User: The target is a nuclear transport factor 2 family protein from Actinomycetes: MTFTLSELADRAEIEDALHAYAQAQDQDKWQLFDRVFSGDSVIELKGLPVPPLNAEAMRGFLQDFNRTRVTGQHLITNTLIELNGDEARSVSEVFHLTLQTTEQEGVLKRSRGGSLYADAWSRTEDGWRITHRVVTQKHLDESEVEYSPELLQTISAGAGIDWFTVDLKNGGLA

The starting binder is a nanobody: DVQLQESGGGLVQAGGSLRLSCAASGSTDRFPITGWWRQAPGKEREFVARIMGSGSIALADSVKGRFTISIDSAENTLALQMNRLKPEDTAVYYCFAVSKSVYWGQGTQVTVSS

Predicted complex (target, then binder):
Amino acid sequence: MTFTLSELADRAEIEDALHAYAQAQDQDKWQLFDRVFSGDSVIELKGLPVPPLNAEAMRGFLQDFNRTRVTGQHLITNTLIELNGDEARSVSEVFHLTLQTTEQEGVLKRSRGGSLYADAWSRTEDGWRITHRVVTQKHLDESEVEYSPELLQTISAGAGIDWFTVDLKNGGLA
Amino acid sequence: DVQLQESGGGLVQAGGSLRLSCAASGSTDRFPITGWWRQAPGKEREFVARIMGSGSIALADSVKGRFTISIDSAENTLALQMNRLKPEDTAVYYCFAVSKSVYWGQGTQVTVSS
């Protein structure tokens, strides 16, 4: 298969948006979330007893999980992309591992699992945006783990440096 | 493990009101999504309402304007205020909570007589 330069650029942008979704949550950089979904997007969380969410509801859902987060990773991988002009589809495998505080000092709740993201995309004025996401949970394991105070001091929720300044779009003073 | 327990069901005349409550035991975590489904005799379960930790609320069209979902912060319980009840609201009402898993209560019967 041979890709044109235009197709390679489209694929790169779609992959960057997928990673921006994960990094928004993992580093609490929620302005990255603004690059991901269209305004009329629909997000289905299969297996959960709720109607489809819009992007703002999904943002709130993820932010609530982060309320007690010590650190976390969401790895979006094995992405296949099918381009069709100004529309696209993608399928990704996603692993996560998160550590949350508990009420017991030194005891963390570890969650790890895997899911499939099936995404429909449209090219907009502002770039590629997801219009429909279906999330299928494949596995989930949760346990409590004990961390010493010394080990906890070595753990970081993020890079600690703002590598991705989201104010570039606004041209703002910082 | 997490156990959900509904209360507040019962028999009421059409036009009346009921308040359902749902309490969680076995966990002190606040759940990102909580809500209610119902199942009428001979029918499949249907969505009623959900509330998120952010305060975002969704209600089924059939109950909008009549039902209110809330979290009672003093008691840390999920509530469903049901006003202007109709016979078609007769069902078993199940609360649910979502975290990494989905938890369901055993249900509470609501019967609305005409």
């Amino acid at each position: 298969m041979t890709f044109t330069l235009s197709e390679l650029a489209d694929r790169a942008e779609i992959e960057d948006a997928l990673h921006a979704y994960a990094q928004a949550q993992d580093q609490d950089k929620w302005q990255l979330f603004d690059r991901v979904f269209s305004g009329d997007s629909v997000i289905e969380l299969k297996g959960l007893p709720v109607p489809p969410l819009n992007a703002e509801a999904m943002r709130g859902f993820l932010q609530d999980f982060n309320r007690t987060r010590v650190t976390g990773q969401h790895l979006i991988t094995n992405t296949l992309i099918e381009l069709n002009g100004d529309e696209a589809r993608s399928v990704s495998e996603v692993f996560h591992l998160t550590l949350q505080t508990t009420e017991q000092e030194g005891v963390l709740k570890r969650s790890r699992g895997g899911s499939l993201y099936a995404d429909a995309w449209s090219r907009t004025e502002d770039g590629w945006r997801i219009t429909h996401r279906v999330v299928t949970q494949k596995h989930l394991d949760e346990s409590e783990v004990e961390y010493s105070p010394e080990l906890l001091q070595t753990i970081s929720a993020g890079a600690g440096i703002d590598w991705f300044t989201v104010d570039l779009k606004n041209g703002g003073l910082a | 493990d997490v156990q959900l327990q509904e209360s507040g069901g019962g028999l009421v005349q059409a036009g009346g009101s009921l308040r359902l409550s749902c309490a969680a035991s076995g966990s002190t975590d606040r759940f990102p999504i909580t809500g209610w489904w119902r199942q009428a005799p001979g029918k499949e379960r249907e969505f009623v309402a959900r509330i998120m930790g952010s305060g975002s609320i969704a209600l089924a069209d059939s109950v909008k304007g009549r039902f209110t979902i809330s979290i009672d912060s003093a008691e840390n319980t999920l509530a469903l205020q049901m006003n202007r009840l109709k016979p078609e609201d007769t069902a078993v009402y199940y609360c649910f909570a979502v975290s990494k898993s989905v938890y369901w209560g055993q249900g509470t019967q609501v019967t609305v007589s005409s």

Where do they meet?

Advisor: The target's Leu48, Pro49, Val50 and Pro51 form a nonpolar loop, covered mainly by the binder's CDR3 and framework. CDR1 lies against a target helix bearing Phe61, Asp64 and Phe65, and CDR3 also reaches target strand residues Ser111, Leu140 and Glu142. Numbering is sequential along each chain, not by an antibody scheme. All structures and changes in binding here are computed predictions, unconfirmed by measurement.

User: With the starting nanobody as the baseline, what do Pro32Gly in CDR1 and Val98Ile and Val102Leu in CDR3 do?

Advisor: The variant scores far below the baseline. Binder Pro32 rests on the target's Phe61, Asp64 and Phe65, and both valines on its Leu48 and Pro49. The variant cannot be placed reliably. Glycine may loosen CDR1, or the larger side chains may crowd the target loop.

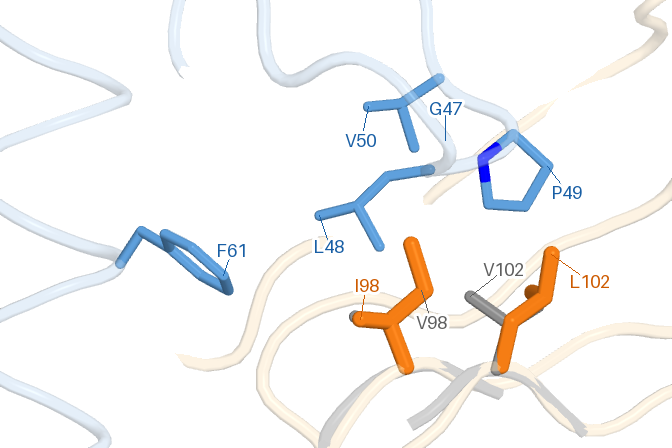
Val98Ile and Val102Leu are overlaid on the baseline pose near target Leu48 and Pro49, with old side chains gray, new ones orange and target residues blue. Throughout, dashed lines are the polar contacts of just the one model drawn; some don't hold up in repeat predictions, and the text doesn't count them.

User: What about Thr28Ser in CDR1?

Advisor: Computed binding is essentially unchanged, so the baseline stays. Serine keeps threonine's hydrogen bond and packing with target Glu103, suggesting that the methyl group is dispensable.

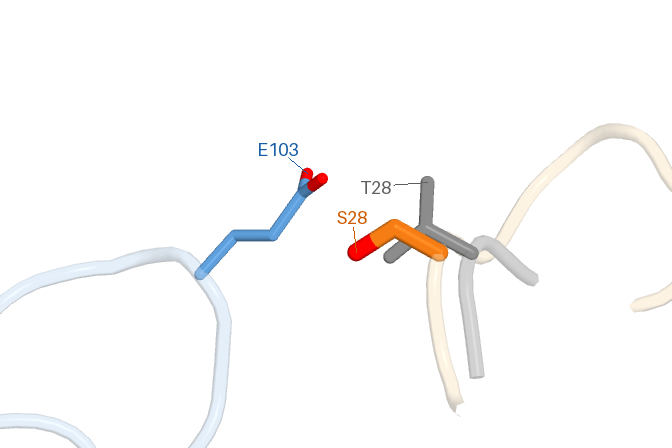
Thr28Ser is shown beside target Glu103.

User: And Thr28Ser with Phe31Leu in CDR1 and Ser101Ala in CDR3?

Advisor: This is expected to be a much weaker binder. Binder Phe31 and Ser101 only graze target Asp64 and Leu140, respectively, and the variant has no dependable pose, so contacts do not explain the loss. Since Thr28Ser is tolerated alone, the other replacements are likelier causes, perhaps through loop shape.

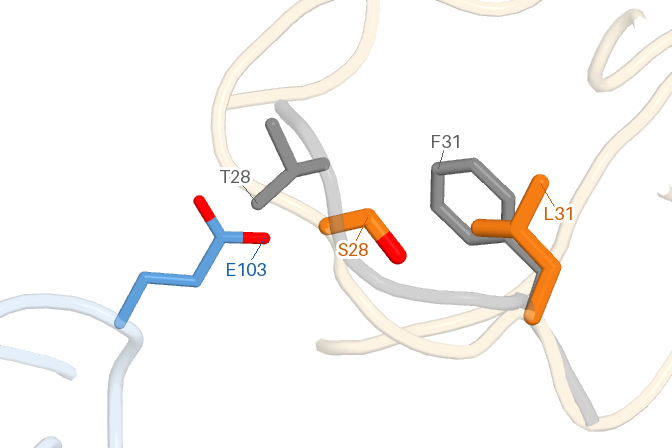
Thr28Ser and Phe31Leu are superimposed on the baseline pose near target Glu103.

User: How do Arg30Tyr in CDR1 and Phe96Lys and Ser99Leu in CDR3 fare?

Advisor: Computed binding goes down sharply. In the baseline, Arg30 forms a salt bridge with target Asp64, Phe96 covers target Pro49 and Val50, and Ser99 brushes target Phe65. The new contacts are uncertain. A charged lysine on that nonpolar loop is plausibly costly, though its effect is not isolated.

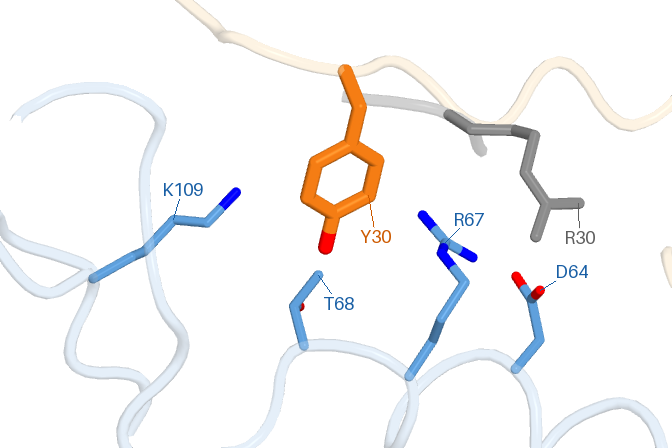
Arg30Tyr is overlaid on the baseline pose near target Asp64, Arg67 and Thr68.

User: What if Arg30Tyr comes with Ile33Leu in CDR1 and Met52Leu in CDR2?

Advisor: That variant scores far below the baseline too. Binder Ile33 sits against target Val50 and Phe61, and Met52 against target Leu53 and Ala57. No trustworthy arrangement emerges afterward. Leucine is also nonpolar, but its different branching may fit one or both places poorly.

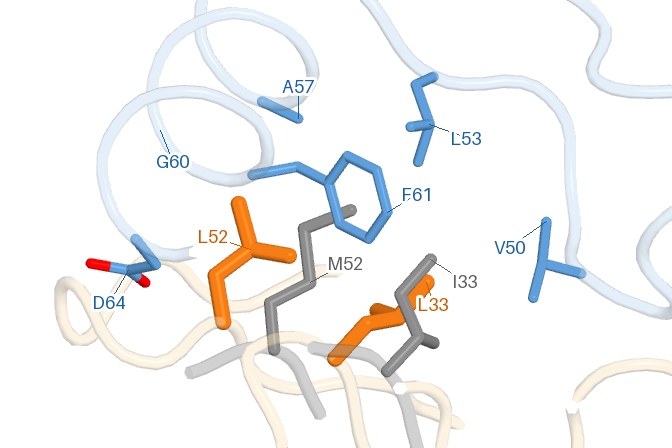
Met52Leu and Ile33Leu appear with target Val50, Leu53, Ala57 and Phe61.

User: What does Val98Thr in CDR3 do alone?

Advisor: It sends computed binding far down. Valine lies against target Leu48 and Pro49, whereas the threonine variant finds no convincing placement. The two side chains are similar in shape, so the likely problem is a hydroxyl replacing a methyl against a nonpolar surface.

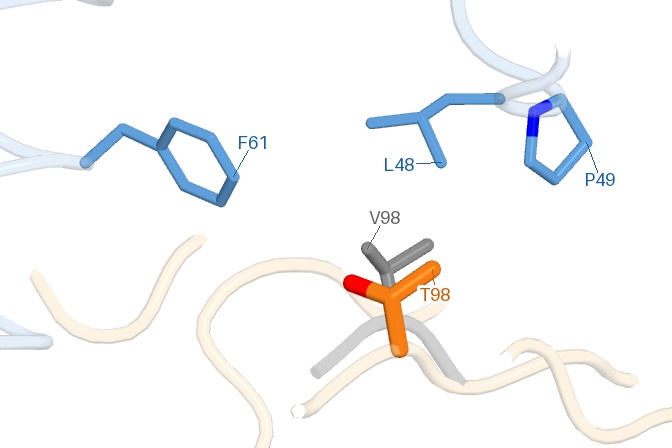
Val98Thr is laid onto the baseline pose beside target Leu48, Pro49 and Phe61.

User: How about Phe31Trp, Met52Leu and Ser99Gly, one in each CDR?

Advisor: A much weaker binder is expected. Of the original residues, only Met52 makes substantial contact, with target Leu53 and Ala57, and the variant's position is unresolved. Met52Leu again accompanies a large loss, although tryptophan's bulk or glycine's flexibility could also be responsible.

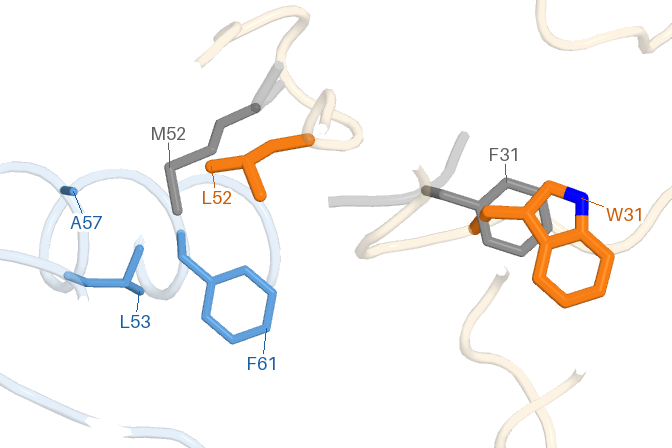
Met52Leu and Phe31Trp are drawn with target Leu53, Ala57 and Phe61.

User: And Thr28Ser with Met52Phe and Ser56Asp in CDR2?

Advisor: The combination scores far below the baseline. Its contacts cannot be assigned with confidence. Binder Ser56 only skims target Ala57 to begin with, while a rigid ring at 52 may not fit where flexible methionine meets target Leu53 and Ala57.

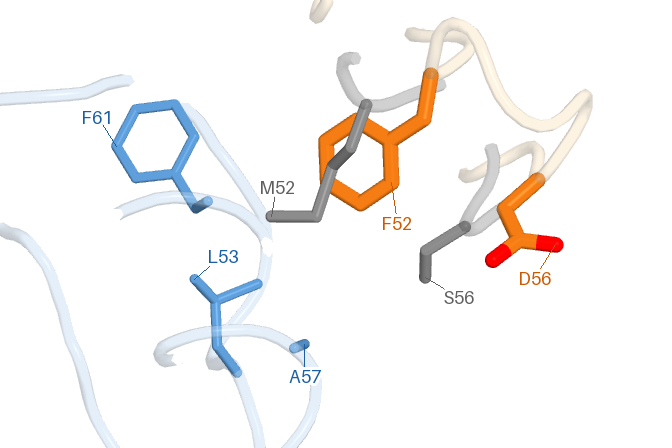
Met52Phe and Ser56Asp are shown near target Leu53, Ala57 and Phe61.

User: What happens with Ser54Gln in CDR2 and Lys100Arg and Val102Leu in CDR3?

Advisor: The variant scores about level with the baseline and is not kept. Gln54 grazes target Asp64 where serine grazes Gly60. Arg100 retains target Glu142 but leaves Ser111 and Leu140, and Leu102 retains target Pro49 but leaves Leu48. Binder Thr28 also loses its hydrogen bond. The thinner contacts do not explain the steady result.

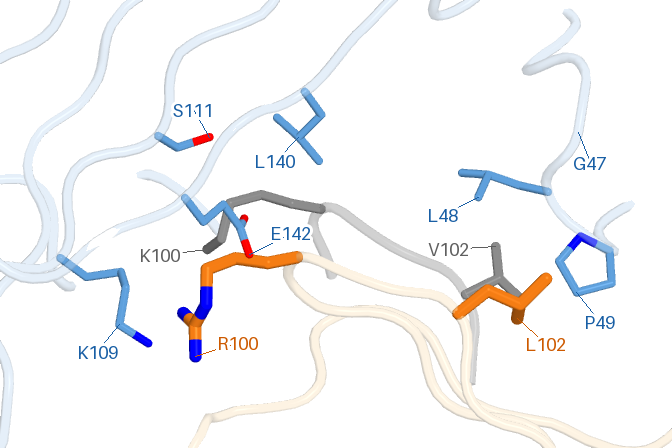
Lys100Arg and Val102Leu appear with target Leu48, Pro49, Ser111, Leu140 and Glu142.

User: What about Thr34Ser in CDR1?

Advisor: Computed binding holds steady, and the baseline stands. Neither side chain has a lasting contact with the target.

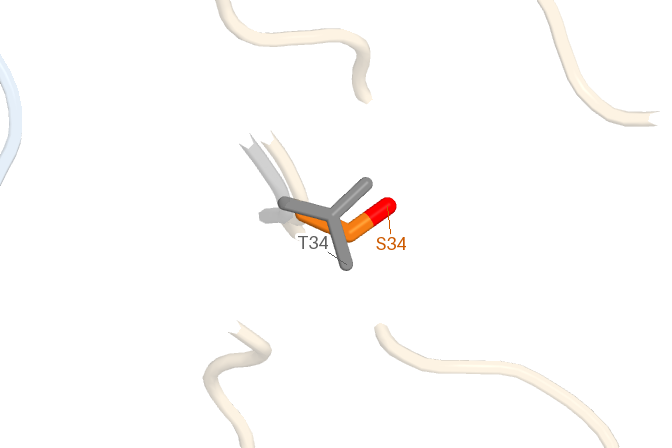
Thr34Ser is shown with no target residue near enough to draw.

User: And Arg50His and Ser56Gln in CDR2 with Phe96Tyr in CDR3?

Advisor: Predicted binding is about the same, so none is carried forward. Position 50 shifts from target Val50 to Pro51. Gln56 settles against target Glu56 and Ala57, hydrogen bonding to the Glu56 backbone, while Tyr96 bonds to the target's Pro49 backbone but leaves Val50. Lost packing elsewhere, including on target Leu48 and Leu53, may offset the new bonds.

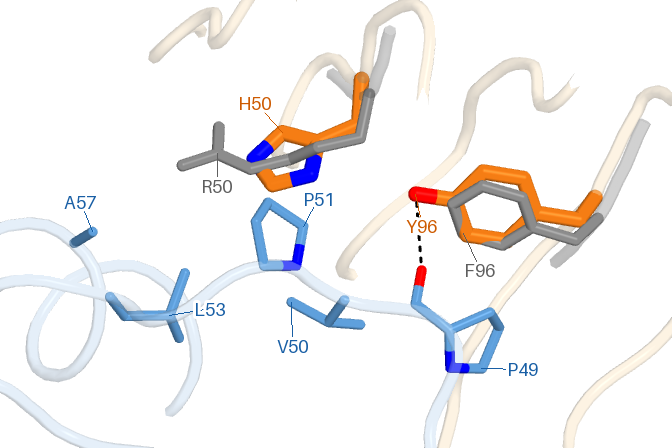
Arg50His and Phe96Tyr are drawn beside target Pro49, Val50 and Pro51.

User: What do Asp29Glu in CDR1, Gly53Trp in CDR2 and Ser101Gly in CDR3 give?

Advisor: Computed binding goes down steeply. The original residues merely brush target Lys109, Asp64 and Leu140, respectively, and the variant has no reliable pose, so contacts offer little explanation. Tryptophan may be too large for the space that glycine occupies.

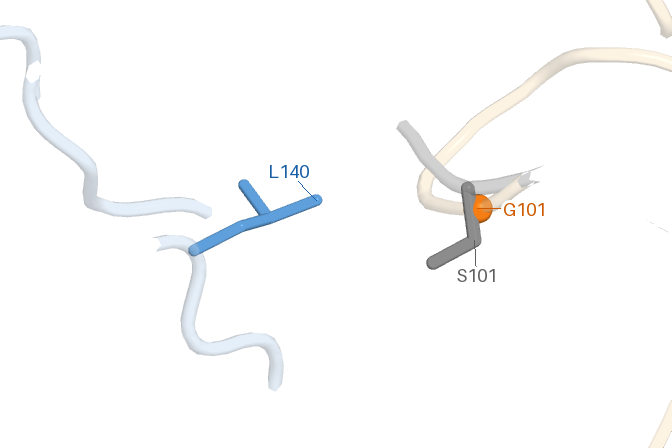
Ser101Gly is overlaid on the baseline pose near target Leu140.

User: How do Thr28Ser and Ser56Asp fare with Lys100Asn in CDR3?

Advisor: This variant scores above the baseline and replaces it. Where lysine lies along target Ser111, Leu140 and Glu142, Asn100 hydrogen bonds to Glu142 and touches target Phe65. Ser28 still bonds to target Glu103, and Asp56 hardly meets target Ala57. Binder Ser54 gains contact with target Gly60, while Pro32 loses target Phe65. The short neutral amide may suit this partly nonpolar spot, but the replacements share the credit.

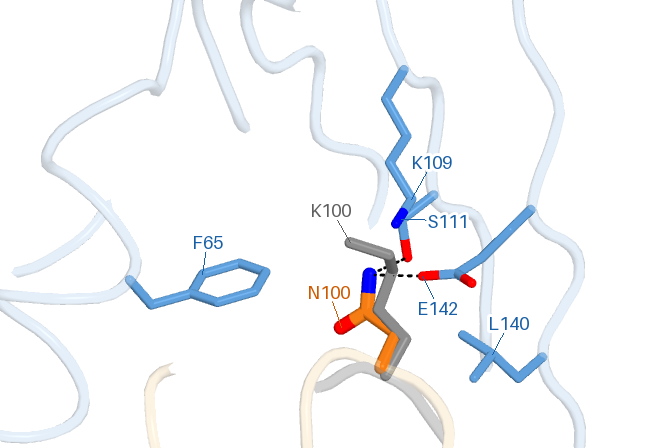
Lys100Asn is shown among target Phe65, Ser111, Leu140 and Glu142.

User: On that baseline, what does Val102Ile in CDR3 do?

Advisor: Computed binding goes up, and the replacement is kept. In this background valine reaches only target Pro49, while isoleucine covers Leu48 as well. Its extra carbon probably extends the nonpolar packing while preserving valine's branching near the backbone.

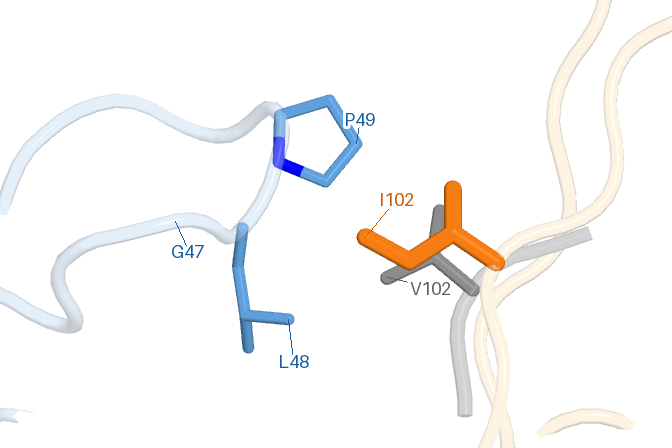
Val102Ile appears beside target Gly47, Leu48 and Pro49.

User: And Val98Tyr in the same loop?

Advisor: It scores on a par with the baseline, so valine stays. Tyrosine keeps target Leu48 but gives up Pro49, and binder Ile102 loses its Leu48 contact. Unlike threonine, tyrosine may be tolerated because its ring supplies nonpolar surface and holds the hydroxyl farther out.

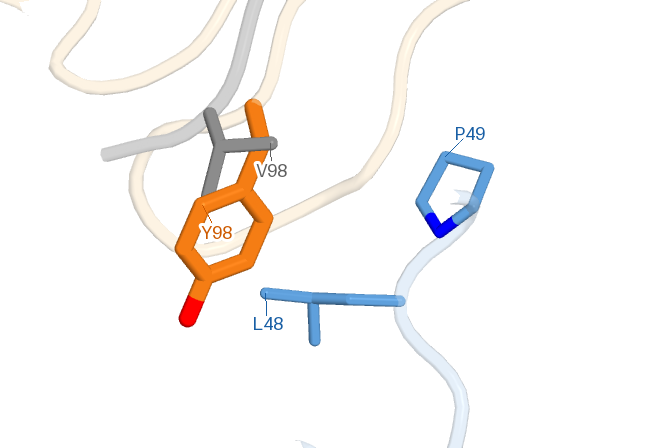
Val98Tyr is drawn with target Leu48 and Pro49.

User: What about Asp29Glu, Arg30Tyr and Ile33Met, all in CDR1?

Advisor: The variant is expected to be a stronger binder and becomes the baseline. The longer Glu29 forms a salt bridge with target Lys109, which aspartate scarcely reaches. Tyr30 trades arginine's salt bridge with target Asp64 for a hydrogen bond, rests on Asp64 and Thr68, and removes a positive charge near target Arg67. Met33 spans target Val50 and Phe61, where isoleucine in this background meets only Phe61. Binder Pro32 and Ser99 also gain packing on target Phe65, though Asn100 loses packing on target Glu142. No replacement is isolated, but the earlier losses with Arg30Tyr may well reflect its companions.

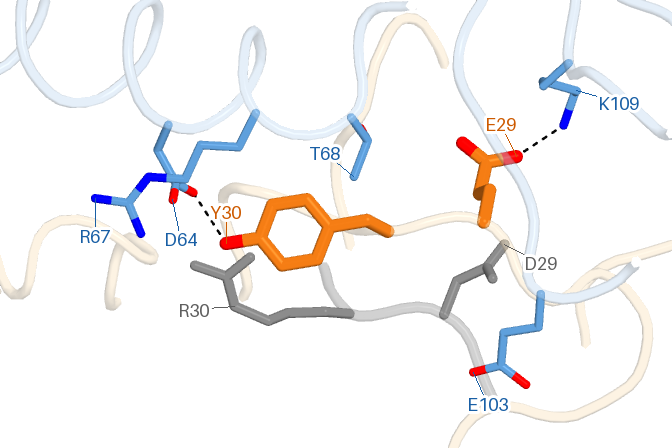
Arg30Tyr and Asp29Glu are shown with target Asp64, Arg67, Thr68 and Lys109.

User: What does Ser101Asn in CDR3 do?

Advisor: Computed binding goes down, so serine stays. Both residues hydrogen bond to target Glu142, and asparagine adds contact with target Leu140. Binder Pro32 gains target Asp64, but Ser99 loses target Phe65. The larger side chain may shift CDR3, though the contacts do not clearly explain the decline.

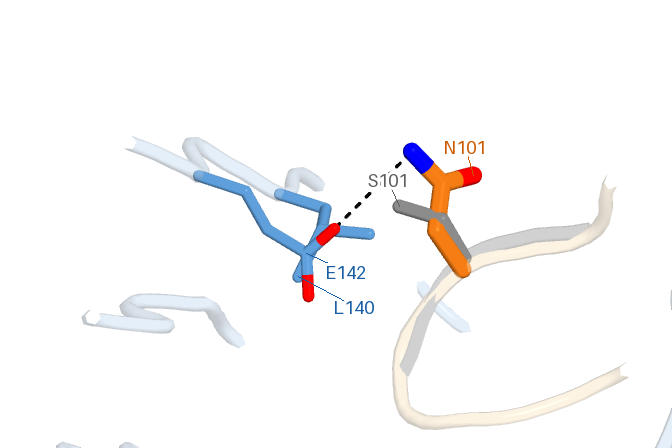
Ser101Asn appears next to target Leu140 and Glu142.

User: Which design comes out best overall?

Advisor: The one carrying Thr28Ser, Asp29Glu, Arg30Tyr, Ile33Met, Ser56Asp, Lys100Asn and Val102Ile. It scores far above the start, and its interface is confidently predicted. Its sequence is: DVQLQESGGGLVQAGGSLRLSCAASGSSEYFPMTGWWRQAPGKEREFVARIMGSGDIALADSVKGRFTISIDSAENTLALQMNRLKPEDTAVYYCFAVSNSIYWGQGTQVTVSS

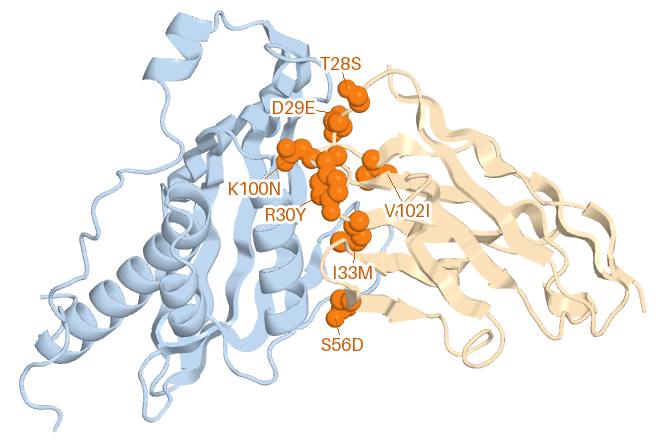
The whole final complex shows the target in pale blue and the binder in pale orange, with side chains that differ from the start as orange spheres.

User: What does this target want from a binder?

Advisor: The predictions favor nonpolar cover for the target loop from Leu48 to Pro51, supplied by binder Trp37, Phe47, Phe96, Val98, Ile102 and Trp104. Around target Phe61 and Phe65, they favor binder Pro32 and flexible methionines at 33 and 52. Around this core they favor polar groups of suitable reach: binder Ser28 or threonine for target Glu103, Glu29 for target Lys109, Tyr30 for target Asp64, Ser101 for target Glu142, and Asn100, which bonds to target Ser111 in the final design.

Single replacements argue against a small polar residue such as threonine at 98 and against asparagine at 101. Glycine at 32, lysine at 96, tryptophan at 53 and replacements of Phe31 or Met52 also look best avoided, although those predicted losses come only from combinations.